Editing a nanobody against a DNA ligase BRCT domain

The target was the BRCT domain of DNA ligase from Methylacidiphilum infernorum.

Target sequence: ASSGTLSGKTFVITGTLSEPRESIAQKIISKGGRVSNSLSRKTSYLVVGSDPGSKLQEAKKLGIPLINEQELLEMLHGG

Starting nanobody, numbered sequentially along the chain: QVQLVESGGGLVQAGDSLRVSCAGSGFPFSNHAMGWFRQAPGKEREFVASINILGRTDYADSVRGRFTISRDNAESMMYLQMNSLKPEDTAVYYCAANRRAVRLYRDEDEYDYWGQGTQVTVSS

Co-folded model of the target and the binder:
Amino acid sequence: ASSGTLSGKTFVITGTLSEPRESIAQKIISKGGRVSNSLSRKTSYLVVGSDPGSKLQEAKKLGIPLINEQELLEMLHGG
Amino acid sequence: QVQLVESGGGLVQAGDSLRVSCAGSGFPFSNHAMGWFRQAPGKEREFVASINILGRTDYADSVRGRFTISRDNAESMMYLQMNSLKPEDTAVYYCAANRRAVRLYRDEDEYDYWGQGTQVTVSS
């Protein structure tokens, strides 16, 4: 449902995470969030793993807030 | 355009309380960690308090127990309630925003957007 704690928030994941990317994406979706493969001005957060590619610099140019995997997990538990 | 505007400063006596406010516009306020800093005459700007997107807070030791930071994301407002004010609290108070949404930082270099400040003067 769209009433989760992450409702209205769009996440883009870059780099390598400790959990499978699909597992992380499903956790975000279960809390009402959306996951996209592309950054845009509508992106709420870039989730930054190890060895991030060009998306890190792109997010900085667009002013997109950044979180790492640990911080995302705190957001998932904070609701 | 990004703006942070502080208000609520003034002259008070030692022992008084005062609430300063920060209004944010031009950026997604609810997605940013927020902080208060202060600068007394002749001193470097110093950390006062911060609050992340989850409502977790951090305070400088000098204000812990006397100051309370809070935020209202629906109104894009951050507040600093300052109780038991001392002359040593006299300073220009600045609000700041950090794109790093969850980790709380004390270093002013980590903050991306800044207000112009509001003067708080505590007389003895």

All structures here were computed, and every statement about binding is a prediction drawn from a modelled interface, not a measurement.

1. The first step made N31Y, L54K and R103Y in the starting nanobody, and the result was expected to be a much weaker binder. Binder Asn31 in CDR1 had hydrogen-bonded to target Lys9 and Tyr45, Leu54 in CDR2 had rested against target Glu74 and Met75, and the backbone of Arg103 in CDR3 had hydrogen-bonded to target Glu71. The variant could not be placed reliably. Lost hydrogen bonds or a new charge beside the methionine may have contributed.

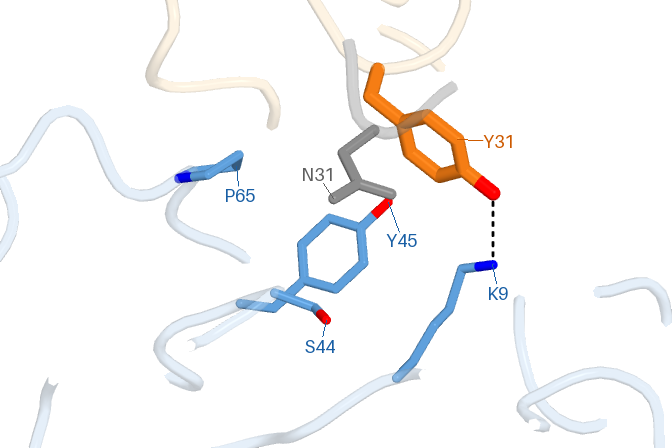
The N31Y edit, with the old side chain in gray, the new one in orange, and target Lys9, Ser44, Tyr45 and Pro65 in blue. These views use one predicted model apiece and draw its polar contacts as dashes; the text follows the consensus of the predictions, so the two can differ.

2. N98D, alone in CDR3, gave what was expected to be a weaker binder. Binder Asn98 had made no lasting contact with the target, yet the variant's position became uncertain. The contacts did not explain this, although the added charge might have disturbed the loop.

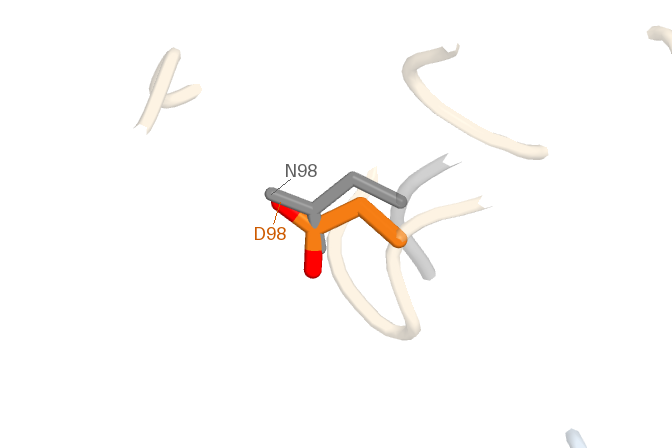
The N98D edit, with no target residue near enough to draw.

3. With R99W, R100Y and R103N, the prediction was a much weaker binder. Binder Arg99 had hydrogen-bonded to the backbone of target Lys60, lain against target Gly63 and paired backbone to backbone with target Leu66, which binder Arg100 only grazed. No dependable complex emerged. Replacing three flexible, charged side chains, two of them with bulky rings, may have changed CDR3 too much.

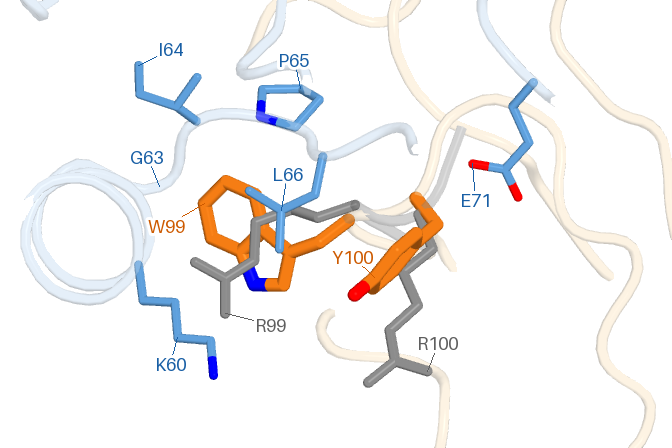
R99W and R100Y, overlaid on the earlier design's pose, with target Lys60, Gly63, Ile64, Pro65, Leu66 and Glu71.

4. I53T, A101G and V102T were also expected to make a much weaker binder. Binder Ile53 had sat against target Tyr45 and Met75, Ala101 against target Tyr45, and Val102 against target Glu71 and Met75. The variant found no clear binding position. Each edit removed carbon or added polarity, which probably left this largely hydrophobic patch poorly covered.

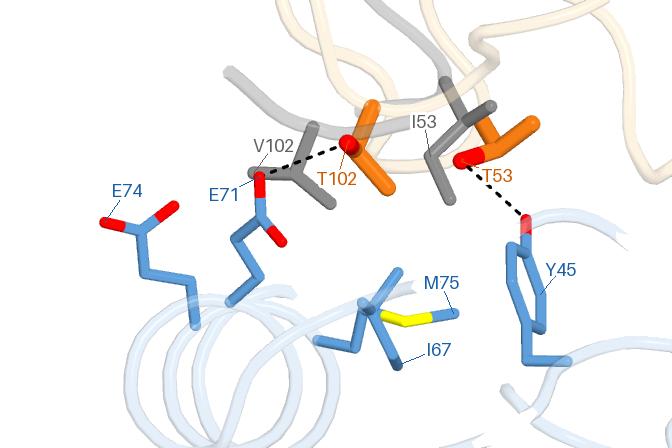
V102T and I53T beside target Tyr45, Ile67, Glu71, Glu74 and Met75.

5. The next step combined I53L, A101S and R103L, and a weaker binder was expected. Placement was again uncertain, so no new contacts could be read. Leucine kept binder position 53 hydrophobic but changed its branching, while serine added a hydroxyl where alanine had met target Tyr45. Shape as well as polarity may therefore have mattered.

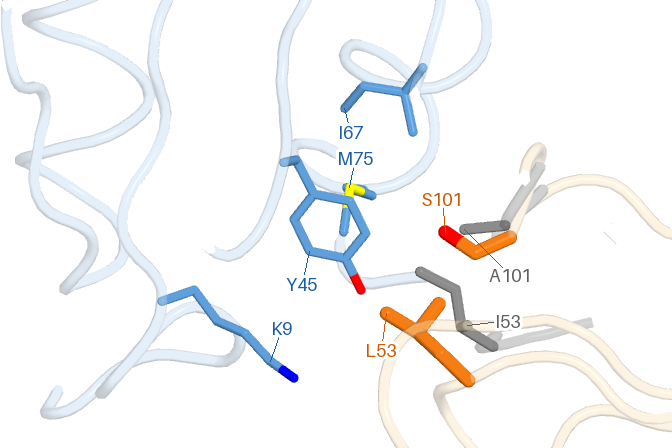
A101S and I53L with target Lys9, Tyr45, Ile67 and Met75.

6. S30E, R99L and R100L together yielded a design expected to be a weaker binder, leaving the starting nanobody as the running best. Binder Ser30 had hydrogen-bonded to target Lys9, and the two arginines had lain along the target stretch from Lys60 to Leu66. Without a trustworthy model of the new complex, the loss could not be traced to any one edit.

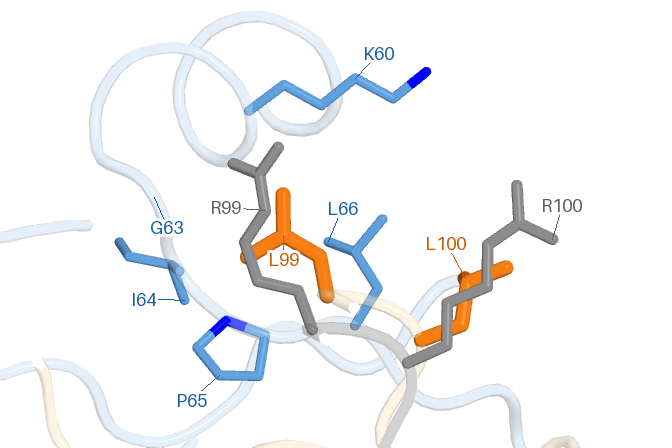
R99L and R100L near target Lys60, Gly63, Ile64, Pro65 and Leu66.

7. P28A in CDR1 was expected to give a stronger binder, and this variant became the running best. Neither proline nor alanine made a consistent contact with the target, so the contacts offered no explanation. Proline restricts the backbone, and removing it may have let the loop settle more favorably.

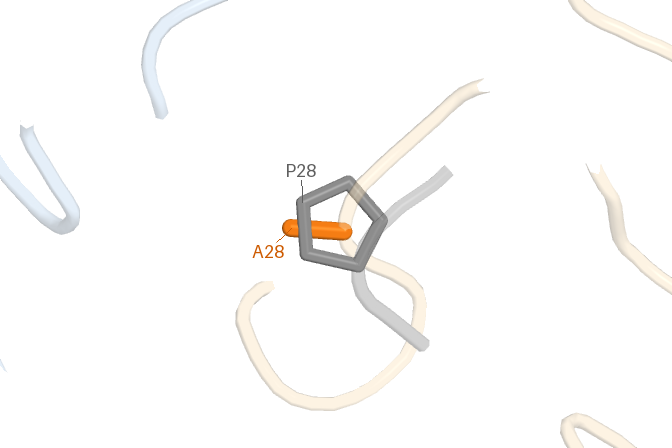
The P28A edit, with no target residue within drawing distance.

8. Adding H32F and R99L produced what was expected to be a much stronger binder, and both edits were carried forward. Binder Phe32 lay against target Pro65, as the histidine had. Binder Leu99 kept the arginine's packing with target Lys60, Ile64 and Pro65 and its backbone hydrogen bond with target Leu66, and it also touched target Gly63. Aromatic rings pack well against proline, so a less polar cover for this target loop was a plausible cause, but the step did not separate the two edits.

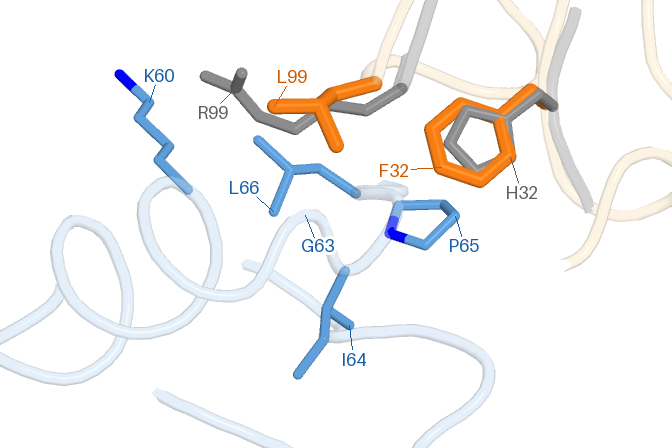
R99L and H32F with target Lys60, Gly63, Ile64, Pro65 and Leu66.

9. After L99F, A101P and R103P, the design was expected to bind about as well as the running best, and it was not kept. Binder Phe99 lost leucine's contacts with target Ile64 and Pro65. Binder Pro101 reached target Pro65 and Ile67 but, lacking an amide hydrogen, gave up a backbone hydrogen bond with target Leu66. Other gains included a salt bridge from binder Arg100 to target Glu71, against which binder Pro103 also packed. Gains and losses apparently cancelled.

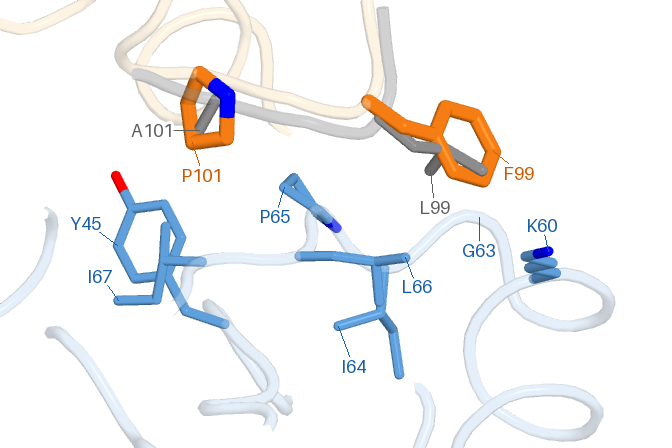
L99F and A101P among target Tyr45, Lys60, Gly63, Ile64, Pro65, Leu66 and Ile67.

10. The single edit S30Y was expected to make a much weaker binder. Serine and tyrosine alike only brushed target Lys9 and Tyr45, so the contacts did not account for the drop. A large ring may have been hard to accommodate here while offering nothing in return.

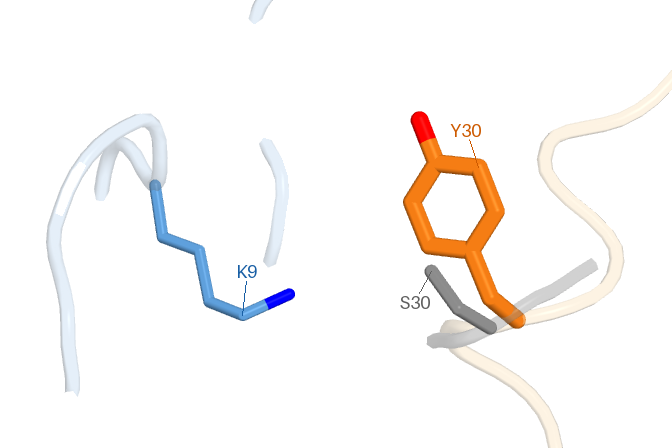
S30Y next to target Lys9.

11. F32H, D58N and L99R came next, and the expectation was a much weaker binder. Binder His32 still met target Pro65, binder Arg99 kept leucine's contacts and added a hydrogen bond to the backbone of target Lys60, and binder position 58 made no regular contact. Two of these edits reversed step 8, which supported the value of that pair, though D58N could have contributed. Extra contacts did not guarantee a better prediction.

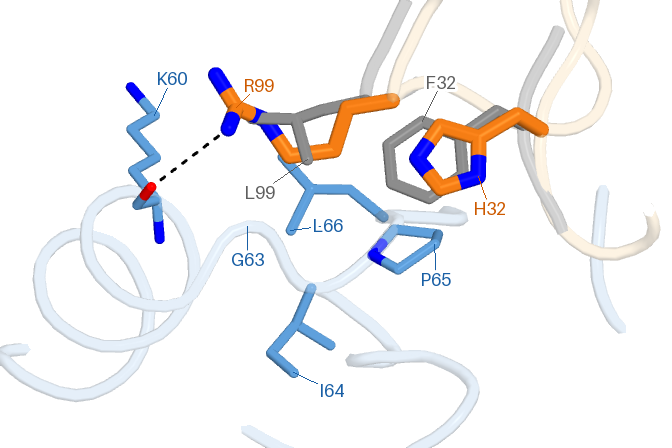
L99R and F32H beside target Lys60, Gly63, Ile64, Pro65 and Leu66.

12. The variant carrying S30E, G55L and D109N was expected to be a stronger binder and became the running best. Binder Glu30 formed a salt bridge with target Lys9, which serine had scarcely reached, while binder positions 55 and 109 held no stable contact before or after. The charge pair was the most visible explanation, but it was not tested alone. S30E, like R99L, had been in the rejected set of step 6, so a losing combination did not rule out its members.

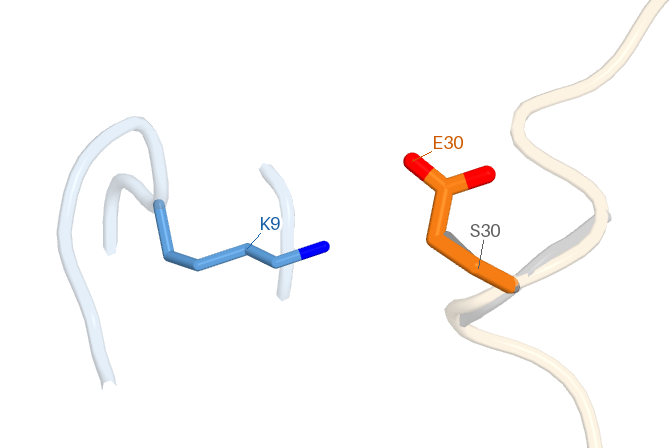
S30E next to target Lys9.

13. A33G by itself led to a design expected to be a much weaker binder. Neither residue at this CDR1 position engaged the target, and binder Arg100 even gained a salt bridge with target Glu71, so the contacts left the loss unexplained. Glycine may have loosened the loop or removed internal packing in this particular sequence.

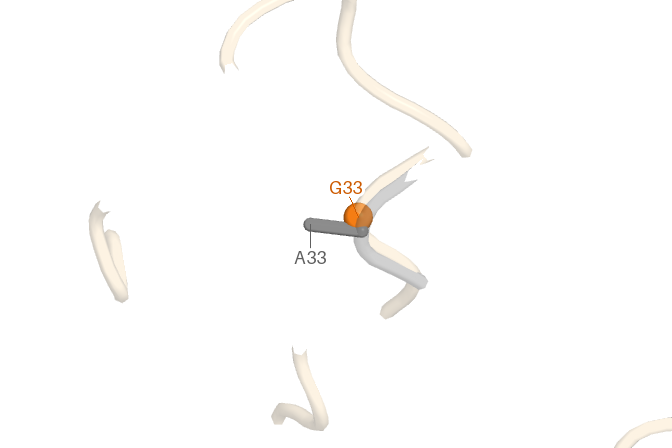
The A33G edit, with no target residue close enough to show.

14. When A33G was combined with N98S and Y105P, a stronger binder was expected, and all three edits entered the running best. None of these positions touched the target steadily, though binder Leu99 gained packing against target Leu66. Given step 13, the effect of glycine seemed to depend on its surroundings, perhaps because the two CDR3 edits altered how the loops fitted together.

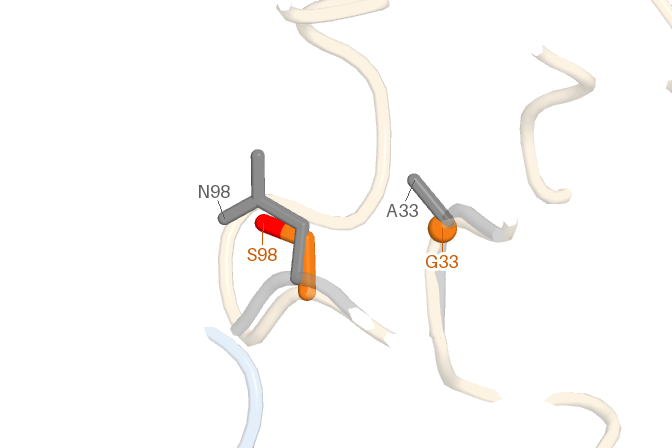
A33G and N98S, with no target residue close enough to show.

15. R100L left the expected binding essentially unchanged and was not adopted. Binder Arg100 had packed against target Leu66 and formed a salt bridge with target Glu71, whereas leucine only skimmed target Leu66. The salt bridge therefore seemed to add little, as is common for charge pairs exposed to water.

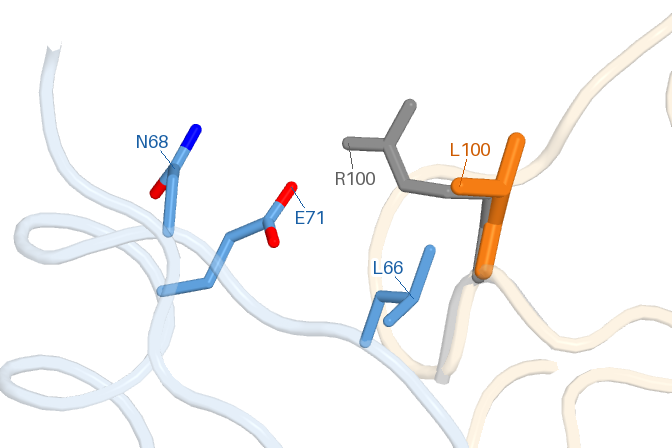
R100L with target Leu66, Asn68 and Glu71.

16. N31D, F32D and R100G resulted in what was expected to be a much weaker binder. Binder Asn31 had hydrogen-bonded to target Lys9 and Tyr45, Phe32 had covered target Pro65, and Arg100 had met target Leu66 and Glu71. The variant had no well-defined position on the target. Aspartate offers neither asparagine's hydrogen-bond donor nor phenylalanine's nonpolar face, and two more acids beside binder Glu30 may have repelled one another. Glycine could also have slackened CDR3.

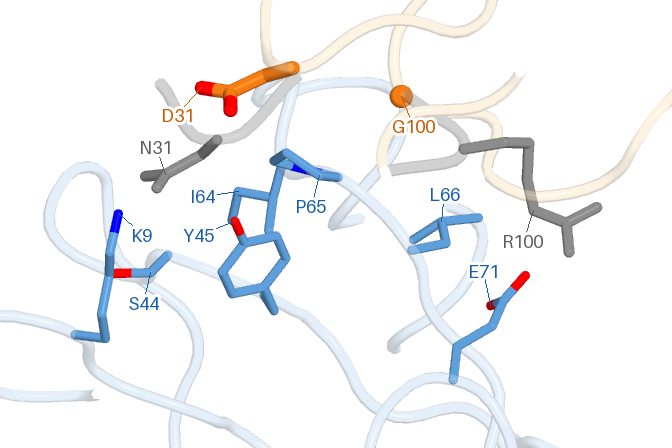
N31D and R100G with target Lys9, Ser44, Tyr45, Ile64, Pro65, Leu66 and Glu71.

17. With L99R alone, the design was expected to be neither a stronger nor a weaker binder, and leucine stayed. Binder Arg99 kept all of leucine's contacts and added a hydrogen bond to the backbone of target Ile64, its long carbon chain presumably standing in for leucine. This suggested that binder position 32 mattered more in steps 8 and 11, although the surrounding sequence had since changed.

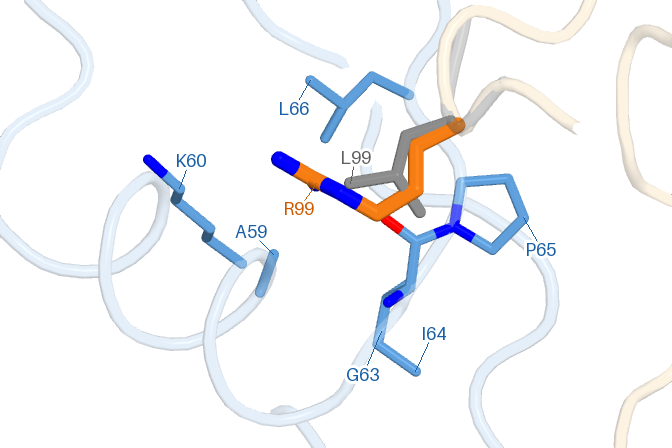
L99R with target Ala59, Lys60, Gly63, Ile64, Pro65 and Leu66.

The best design overall came from step 14 and carried P28A, S30E, H32F, A33G, G55L, N98S, R99L, Y105P and D109N. It was expected to be a much stronger binder than the starting nanobody, and its interface was modelled with confidence.

Final sequence: QVQLVESGGGLVQAGDSLRVSCAGSGFAFENFGMGWFRQAPGKEREFVASINILLRTDYADSVRGRFTISRDNAESMMYLQMNSLKPEDTAVYYCAASLRAVRLPRDENEYDYWGQGTQVTVSS

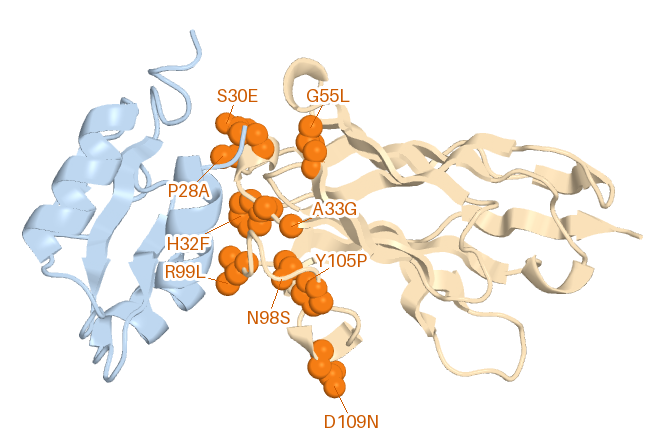
The whole final complex, with the target in pale blue, the binder in pale orange and the side chains that differ from the start as orange spheres.

The predictions favored a binder that covered the target loop around Pro65, using phenylalanine at binder position 32, a sizeable side chain such as leucine or arginine at 99, and backbone hydrogen bonds from 99 and 101 to target Leu66. They also favored keeping the nonpolar binder residues Ile53, Leu54, Ala101 and Val102 over target Tyr45 and the helix bearing Met75. Among polar contacts, the preferred design paired binder Glu30 with target Lys9, Asn31 with target Lys9 and Tyr45, and the never-edited Arg56 with target Glu74. The charge at binder position 100 appeared dispensable.

The predictions disfavored tyrosine at binder position 30, aspartate at 98, and glycine at 33 without its accompanying CDR3 edits. They also went against combinations that made the nonpolar contacts smaller or more polar, or put acids at binder positions 31 and 32. Because most edits came in groups, these preferences were firmer for patches than for single residues.